# Designing a minibinder against PqqD

The target is the bacterial coenzyme PQQ synthesis protein D (PqqD).

Target sequence: MSKPLLNKDFVLRKVCGLNVVLPTGANVKDFGGALNLNDTGALIYEQLQAGKTVEETVSALVAAYDVTPETALADVQETIESLREAGVVA

Starting binder: SNLVEYIPFPSPLTEKQIDRIVAVAKKIEPKRVEEIENSDLSEDEKRFVIIYVGFVVAIKKGGELMKYIFNN

Folding the sequences together gives this model.
């Protein structure tokens, strides 16, 4: 029932088949890397950006893909942990 | 699964290194660069995504492109 909090200094942009998480503002040169999300990861990011809980995000993945809730939960948890390691989630 | 891919850059990049990365992106992925340039992204966002494309290309296509980018 957690509600992961996205860092508002980042945005997701979809361009040329890429889902890239970009820093906002003038400090782009000082960002030490780039995050690329596959389509599943991008859906998870969008759910979190909309204020959805982990449970709601799992439901969105199950509705969007032919996956079990257990697989969807693992994907959500993996995405959140990767985003946290990158400083995008608190 | 590869839901999130983080690709670290050496930071900070010099403007010379950025110009070289952009040149690599334009040479190897010209259609992708064109799509980015024509997108709704801001100019700073376009620059960031093109740098990302060029760096990924340099890593994947081997050390000669990396040497070119980072040679003084």

All structures here are computer models, and every binding outcome is a prediction drawn from them rather than a measurement.

## The binder's strand and the loops beside it

Round 1 introduced Glu5Asp/Ile7Gln/Arg32Met, and the result was far superior to the starting design by the score. Binder positions 5 and 7 kept their backbone hydrogen bonds to the target's Asn36 and Ala34, and Met32 lay against the target's Cys16 as arginine had. These nearly unchanged contacts do not explain the gain. All three mutations were carried forward.

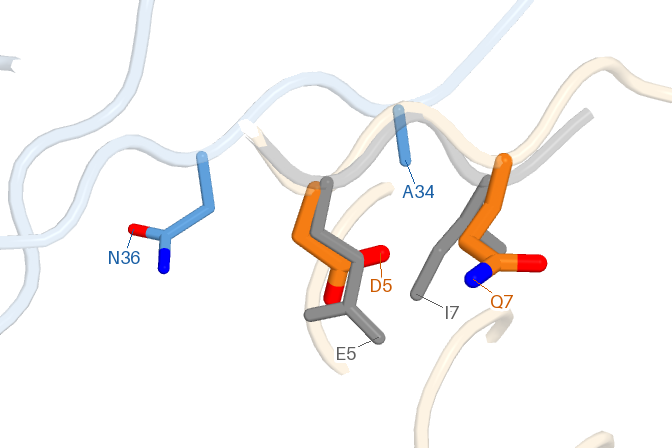
Glu5Asp and Ile7Gln beside the target's Ala34 and Asn36, with old side chains gray, new ones orange and target residues blue. In every panel, a dashed line is a polar contact in that particular model; the text counts only contacts that most of the models share.

In round 2, Leu3Asn/Phe9Ile/Phe48Leu/Val49Ile scored as superior to the best design so far. In the binder's opening loop, Leu3 had rested against the target's Thr40, Asp75 and Glu78. Asn3 kept the backbone bond to the target's Asn38 and added hydrogen bonds to Asn38, Asp75 and Thr79, suggesting that an amide suits this polar patch. Ile9 and Leu48 both met the target's Phe31, while Ile49 retained valine's contacts. The four were kept together, with no way to divide the credit.

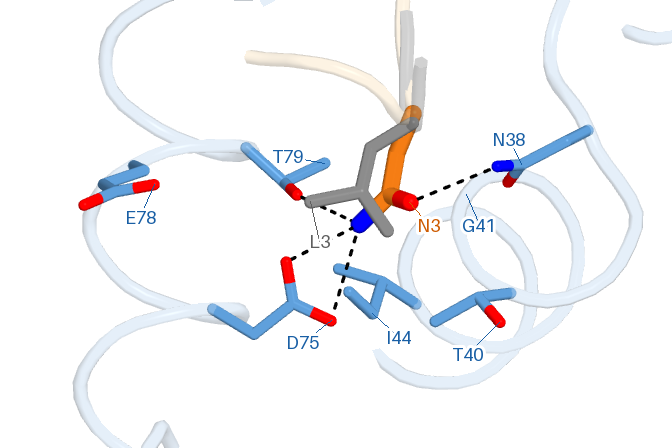
Leu3Asn among the target's Asn38, Thr40, Asp75 and Thr79.

Round 3, Tyr6Leu/Glu15Asp, was far inferior by the score and was dropped. On the binder's strand, Tyr6 had covered the target's Gly33, Ala34 and Leu35 and hydrogen-bonded to the Gly32 backbone. Leucine, shorter and without a hydroxyl, reached only Leu35. Asp15 also lost a faint contact with the target's Lys29, but the missing ring seems the likelier cause.

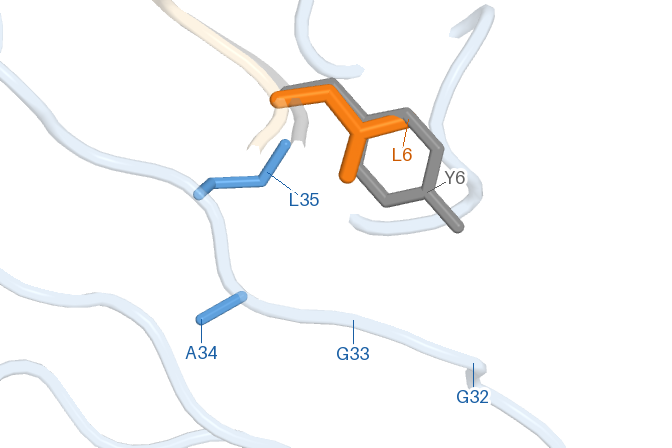
Tyr6Leu next to the target's Gly32, Gly33, Ala34 and Leu35.

Asn3Pro/Leu48Glu, in round 4, also gave a far inferior score and was discarded. Proline retained the backbone bond to the target's Asn38 but none of asparagine's other hydrogen bonds. On the binder's third helix, Glu48 brought a charge to the target's nonpolar Val28 and lost Phe31. Either change could have hurt, and the binder shifted on the target.

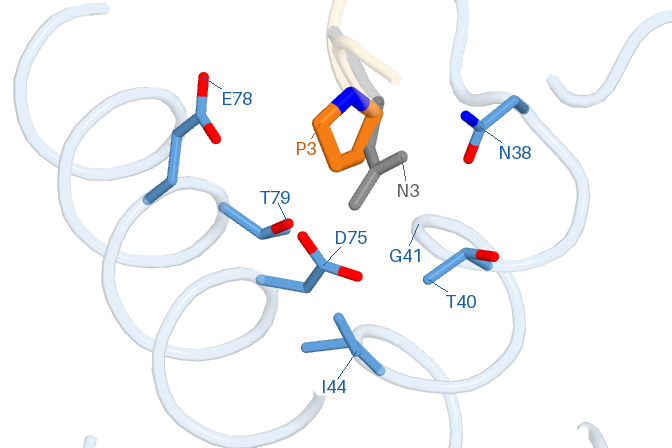
Asn3Pro near the target's Asn38, Asp75 and Thr79.

Round 5 tried Ser11Ala/Pro12Lys/Leu13Gln/Glu35Arg, which the score judged far inferior. In the loop after the binder's strand, Ser11 and Leu13 had hydrogen-bonded to the backbone of the target's Asp30 and Lys29, respectively. None of the three new loop residues held a steady contact, perhaps because replacing proline and leucine loosened the loop. Arg35 still touched the target's Cys16. The set was left behind.

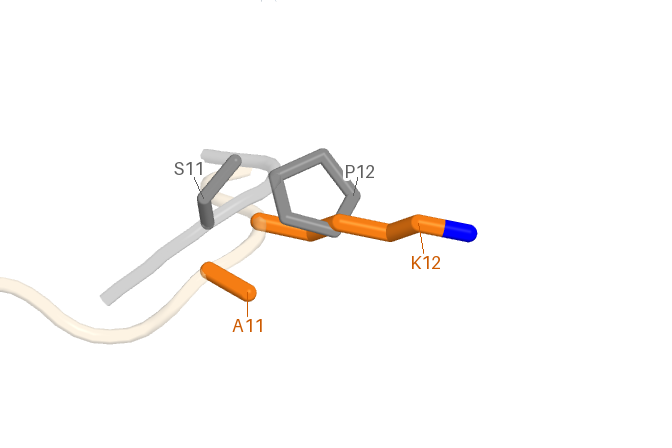
Ser11Ala and Pro12Lys, with the old binder laid onto the new pose and no target residue close enough to draw.

With Ser1Trp/Tyr6Arg/Ile9Val, round 6 came out far inferior by the score, and nothing was kept. The binder's Ser1 had hydrogen-bonded to the target's Thr79 and Ser82, whereas bulky tryptophan only grazed the surface nearby. Arg6 reached the target's Leu35 and Ala86 but left Gly32 and Gly33, and Val9 lost the backbone bond to Gly32. Both ends of the strand thus appeared less well anchored.

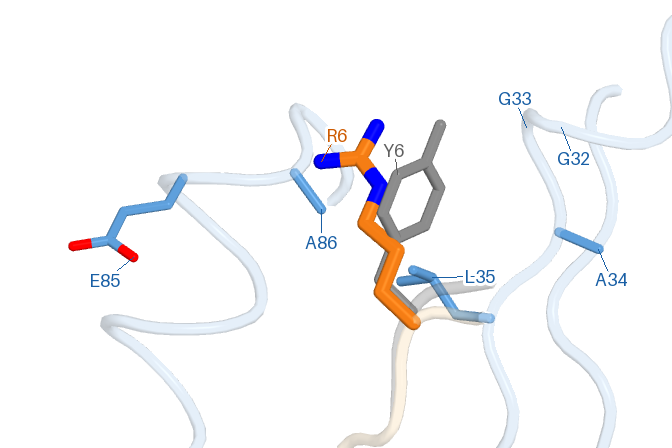
Tyr6Arg with the target's Gly32 to Leu35, Glu85 and Ala86.

Round 7 made Ile9Phe/Pro10Lys and was set aside as far inferior by the score. Phe9 kept isoleucine's contacts with the target's Phe31, Gly32 and Gly33, while Lys10 gave up proline's light touch on Phe31. The binder's Tyr6 also lost its bond to Gly32. These small changes explain little, though proline may have been stiffening the loop.

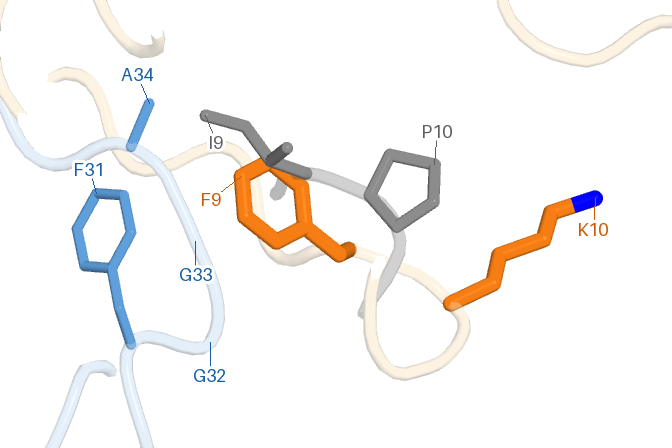
Ile9Phe and Pro10Lys alongside the target's Phe31 to Ala34.

For Asn2Gln/Pro8Ser/Ser39Met in round 8, the score was about level with the best design so far, which stayed in place. All three binder positions were peripheral before and after: position 2 brushed the target's Asn38, position 8 skimmed Gly32 and Gly33, and position 39 moved from Val15 to Thr24. Such light contact may explain the tolerance, even though the pose shifted.

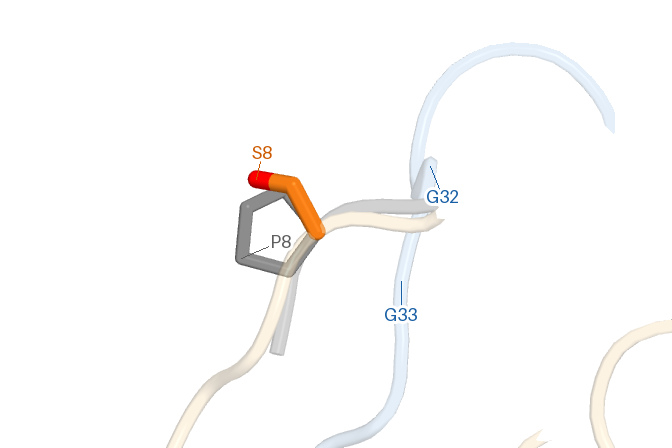
Pro8Ser by the target's Gly32 and Gly33.

## The third helix and the strand's opening stretch

Round 9 brought Ala23Glu/Tyr52Asn, a pair that proved superior by the score. On the third helix, Tyr52 had leaned on the target's Ala34. The smaller Asn52 kept that contact, added the target's Val20 and hydrogen-bonded to Asn36. Binder position 23 had no steady target contact in either form, so Asn52 is the more plausible contributor, although it was not tested alone. Both mutations were carried forward.

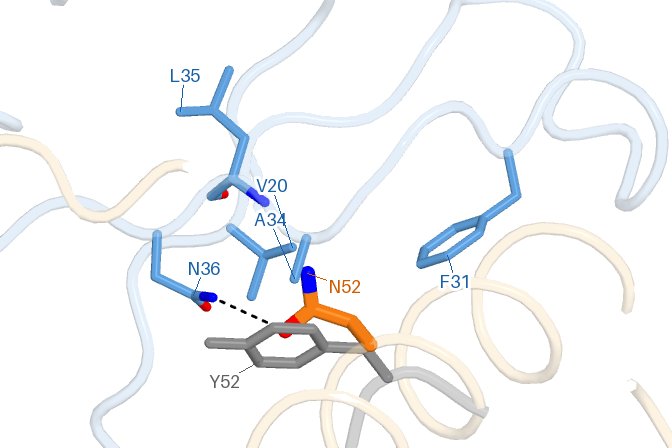
Tyr52Asn among the target's Val20, Ala34 and Asn36.

Leu41Trp/Asn52Met followed in round 10, scored as far inferior and was dropped. Met52, with no amide, lost the bond to the target's Asn36 and lay against Pro23, Phe31 and Gly33 in a shifted pose. In the loop before the third helix, Leu41 had nestled against the target's Arg13 and Val15, while Trp41 met Thr24 instead. The larger side chains may not have fitted the earlier arrangement.

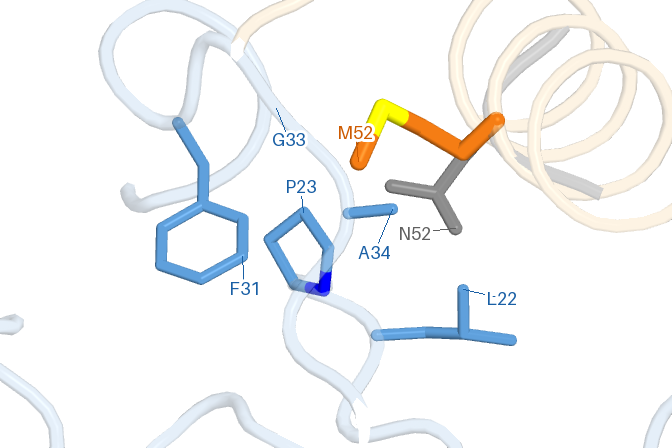
Asn52Met near the target's Pro23, Phe31 and Gly33, with the old binder laid onto the new pose.

In round 11, the score placed Asn3Leu/Gln7Trp/Asn52Tyr/Phe55Leu far inferior to the best design so far, and the set was discarded. Restoring leucine and tyrosine removed both asparagines' side-chain hydrogen bonds, and Leu55 lost the contact that the binder's Phe55 had made with the target's Phe31. Trp7 gained contacts with the target's Leu18 and Asn36, but in a shifted pose these apparently did not compensate.

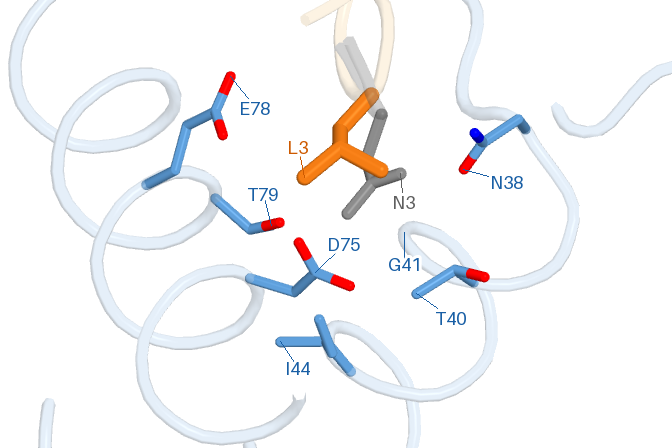
Asn3Leu beside the target's Asn38, Thr40, Asp75, Glu78 and Thr79.

Round 12 combined Asn3Thr/Gln7Met/Glu35Ile/Ser39Thr, for a far inferior score. The original residues had included Asn3 with its hydrogen-bond network and Gln7 with its backbone bond to the target's Ala34. The mutant could not be placed on the target reliably, so its contacts offered no explanation. It was not kept.

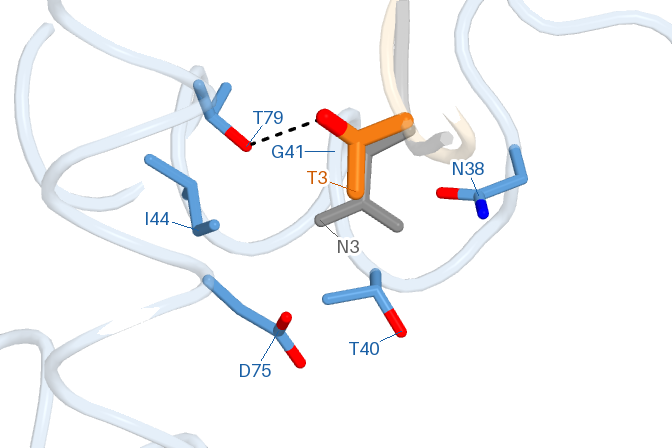
Asn3Thr with the target's Asn38, Thr40, Asp75 and Thr79.

## Nonpolar patches and strand pairing

Asp5Glu/Pro10Lys/Ile49Met made round 13 far inferior by the score, and none was retained. On the third helix, Ile49 had spanned the target's Val15, Val20 and Leu22, but the unbranched methionine missed Leu22. Glu5 kept the backbone bond to the target's Asn36 and added contact with Asn38, and Lys10 only grazed Gly32. The binder's Ser1 also traded its bonds to the target's Thr79 and Ser82 for one to Asp75, leaving several possible causes.

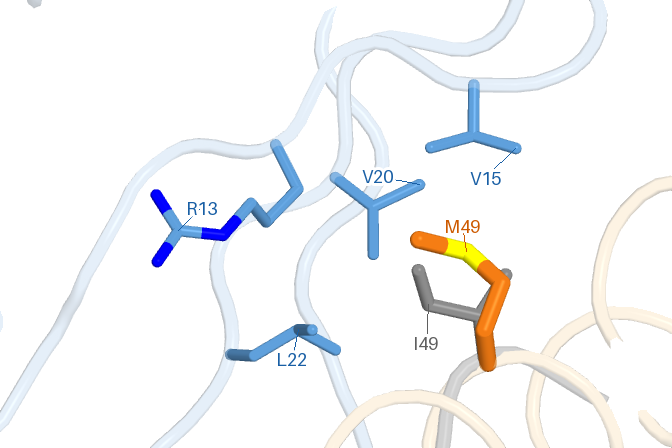
Ile49Met facing the target's Arg13, Val15, Val20 and Leu22.

Round 14 tested Asp5Met/Ile9Ala/Asp44Phe/Ile51Met, which was far inferior in score and went no further. The binder's Ile9 and Ile51 had both touched the target's Phe31, with Ile51 also meeting Val28. Ala9 lost Phe31 and the backbone bond to Gly32, and Met51 made no steady contact. Met5 preserved the strand pairing and Phe44 reached Val28, but the thinner cover over Phe31 may have mattered more.

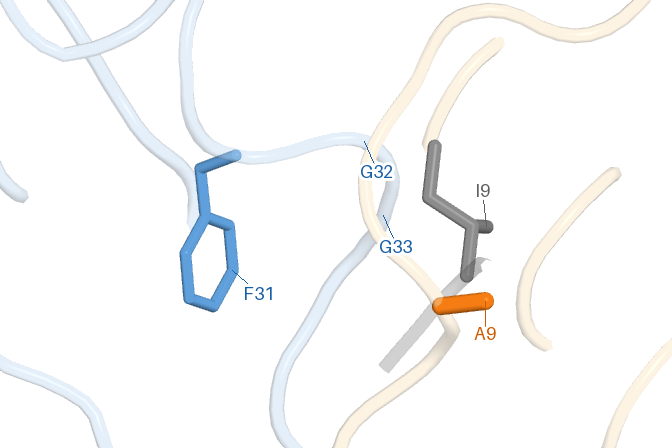
Ile9Ala next to the target's Phe31, Gly32 and Gly33.

Round 15's Val4Ser/Tyr6Ile was likewise far inferior by the score and was dropped. The binder's Val4 had sat between the target's strand and helix, against Leu37, Thr79, Ser82 and Leu83. Small, polar serine made only glancing contacts, probably leaving that space underfilled. Ile6 met the target's Leu35 and Ala86 as tyrosine had, but the binder's Gln7 lost its backbone bond to Ala34.

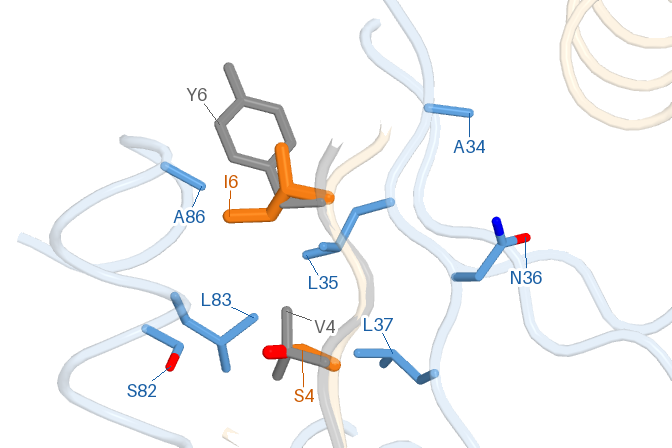
Val4Ser and Tyr6Ile among the target's Leu35, Leu37, Ser82, Leu83 and Ala86.

In round 16, Asp5Glu/Pro10Lys/Leu48Glu returned a far inferior score and was not adopted. The binder's Leu48 had touched the target's Ala26, Asn27, Val28 and Phe31, whereas glutamate held only Val28. As in round 4, a charge seemed ill suited to this nonpolar patch. Glu5 kept its backbone bond and Lys10 had no steady contact, but the binder's Ile9 and Leu13 both lost Phe31.

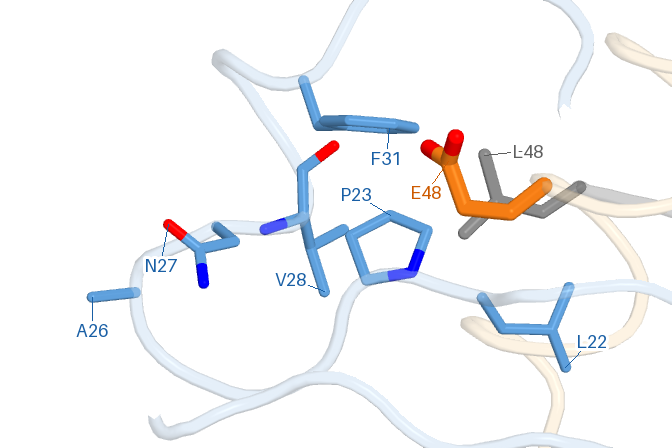
Leu48Glu near the target's Ala26, Asn27, Val28 and Phe31.

## What PqqD asks of a binder

The best design overall came from round 9 and carried the mutations of rounds 1, 2 and 9. It was far superior to the start by the score, with a confidently predicted interface.

Final binder: SNNVDYQPIPSPLTEKQIDRIVEVAKKIEPKMVEEIENSDLSEDEKRLIIINVGFVVAIKKGGELMKYIFNN

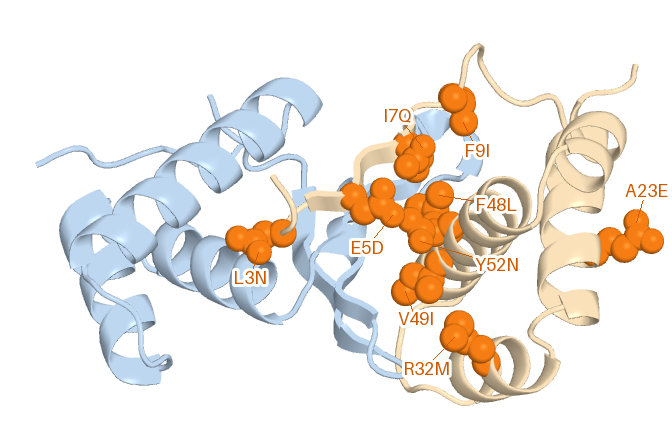
The whole final complex, with the target pale blue, the binder pale orange and side chains that differ from the start as orange spheres.

The predictions favor a binder strand whose backbone pairs with the target's, joining binder positions 3, 5, 7 and 9 to the target's Asn38, Asn36, Ala34 and Gly32. Around it they favor compact polar side chains where hydrogen-bond partners are available: Ser1 and Asn3 by the target's Thr79, and Asn52 by its Asn36. The binder's Val4 fills the space beside the target's Leu37 and Leu83, and Tyr6 lies over its Leu35.

Two patches appear to want nonpolar side chains. The binder's Ile9, Leu13, Leu48, Ile51 and Phe55 cover the target's Val28 and Phe31 region. Its Ile36, Leu41 and Ile49 gather around the target's Val15, next to a salt bridge from binder Glu45 to target Arg13.

Mutations always came in groups, so the cautions are inferences. On the binder, the predictions argue against a charge at 48, smaller side chains at 4 and 9, tryptophan at 1 or 41, and replacing Asn3, Tyr6, Pro10 or Asn52. Peripheral positions 2, 8 and 39 appear to leave more room for change.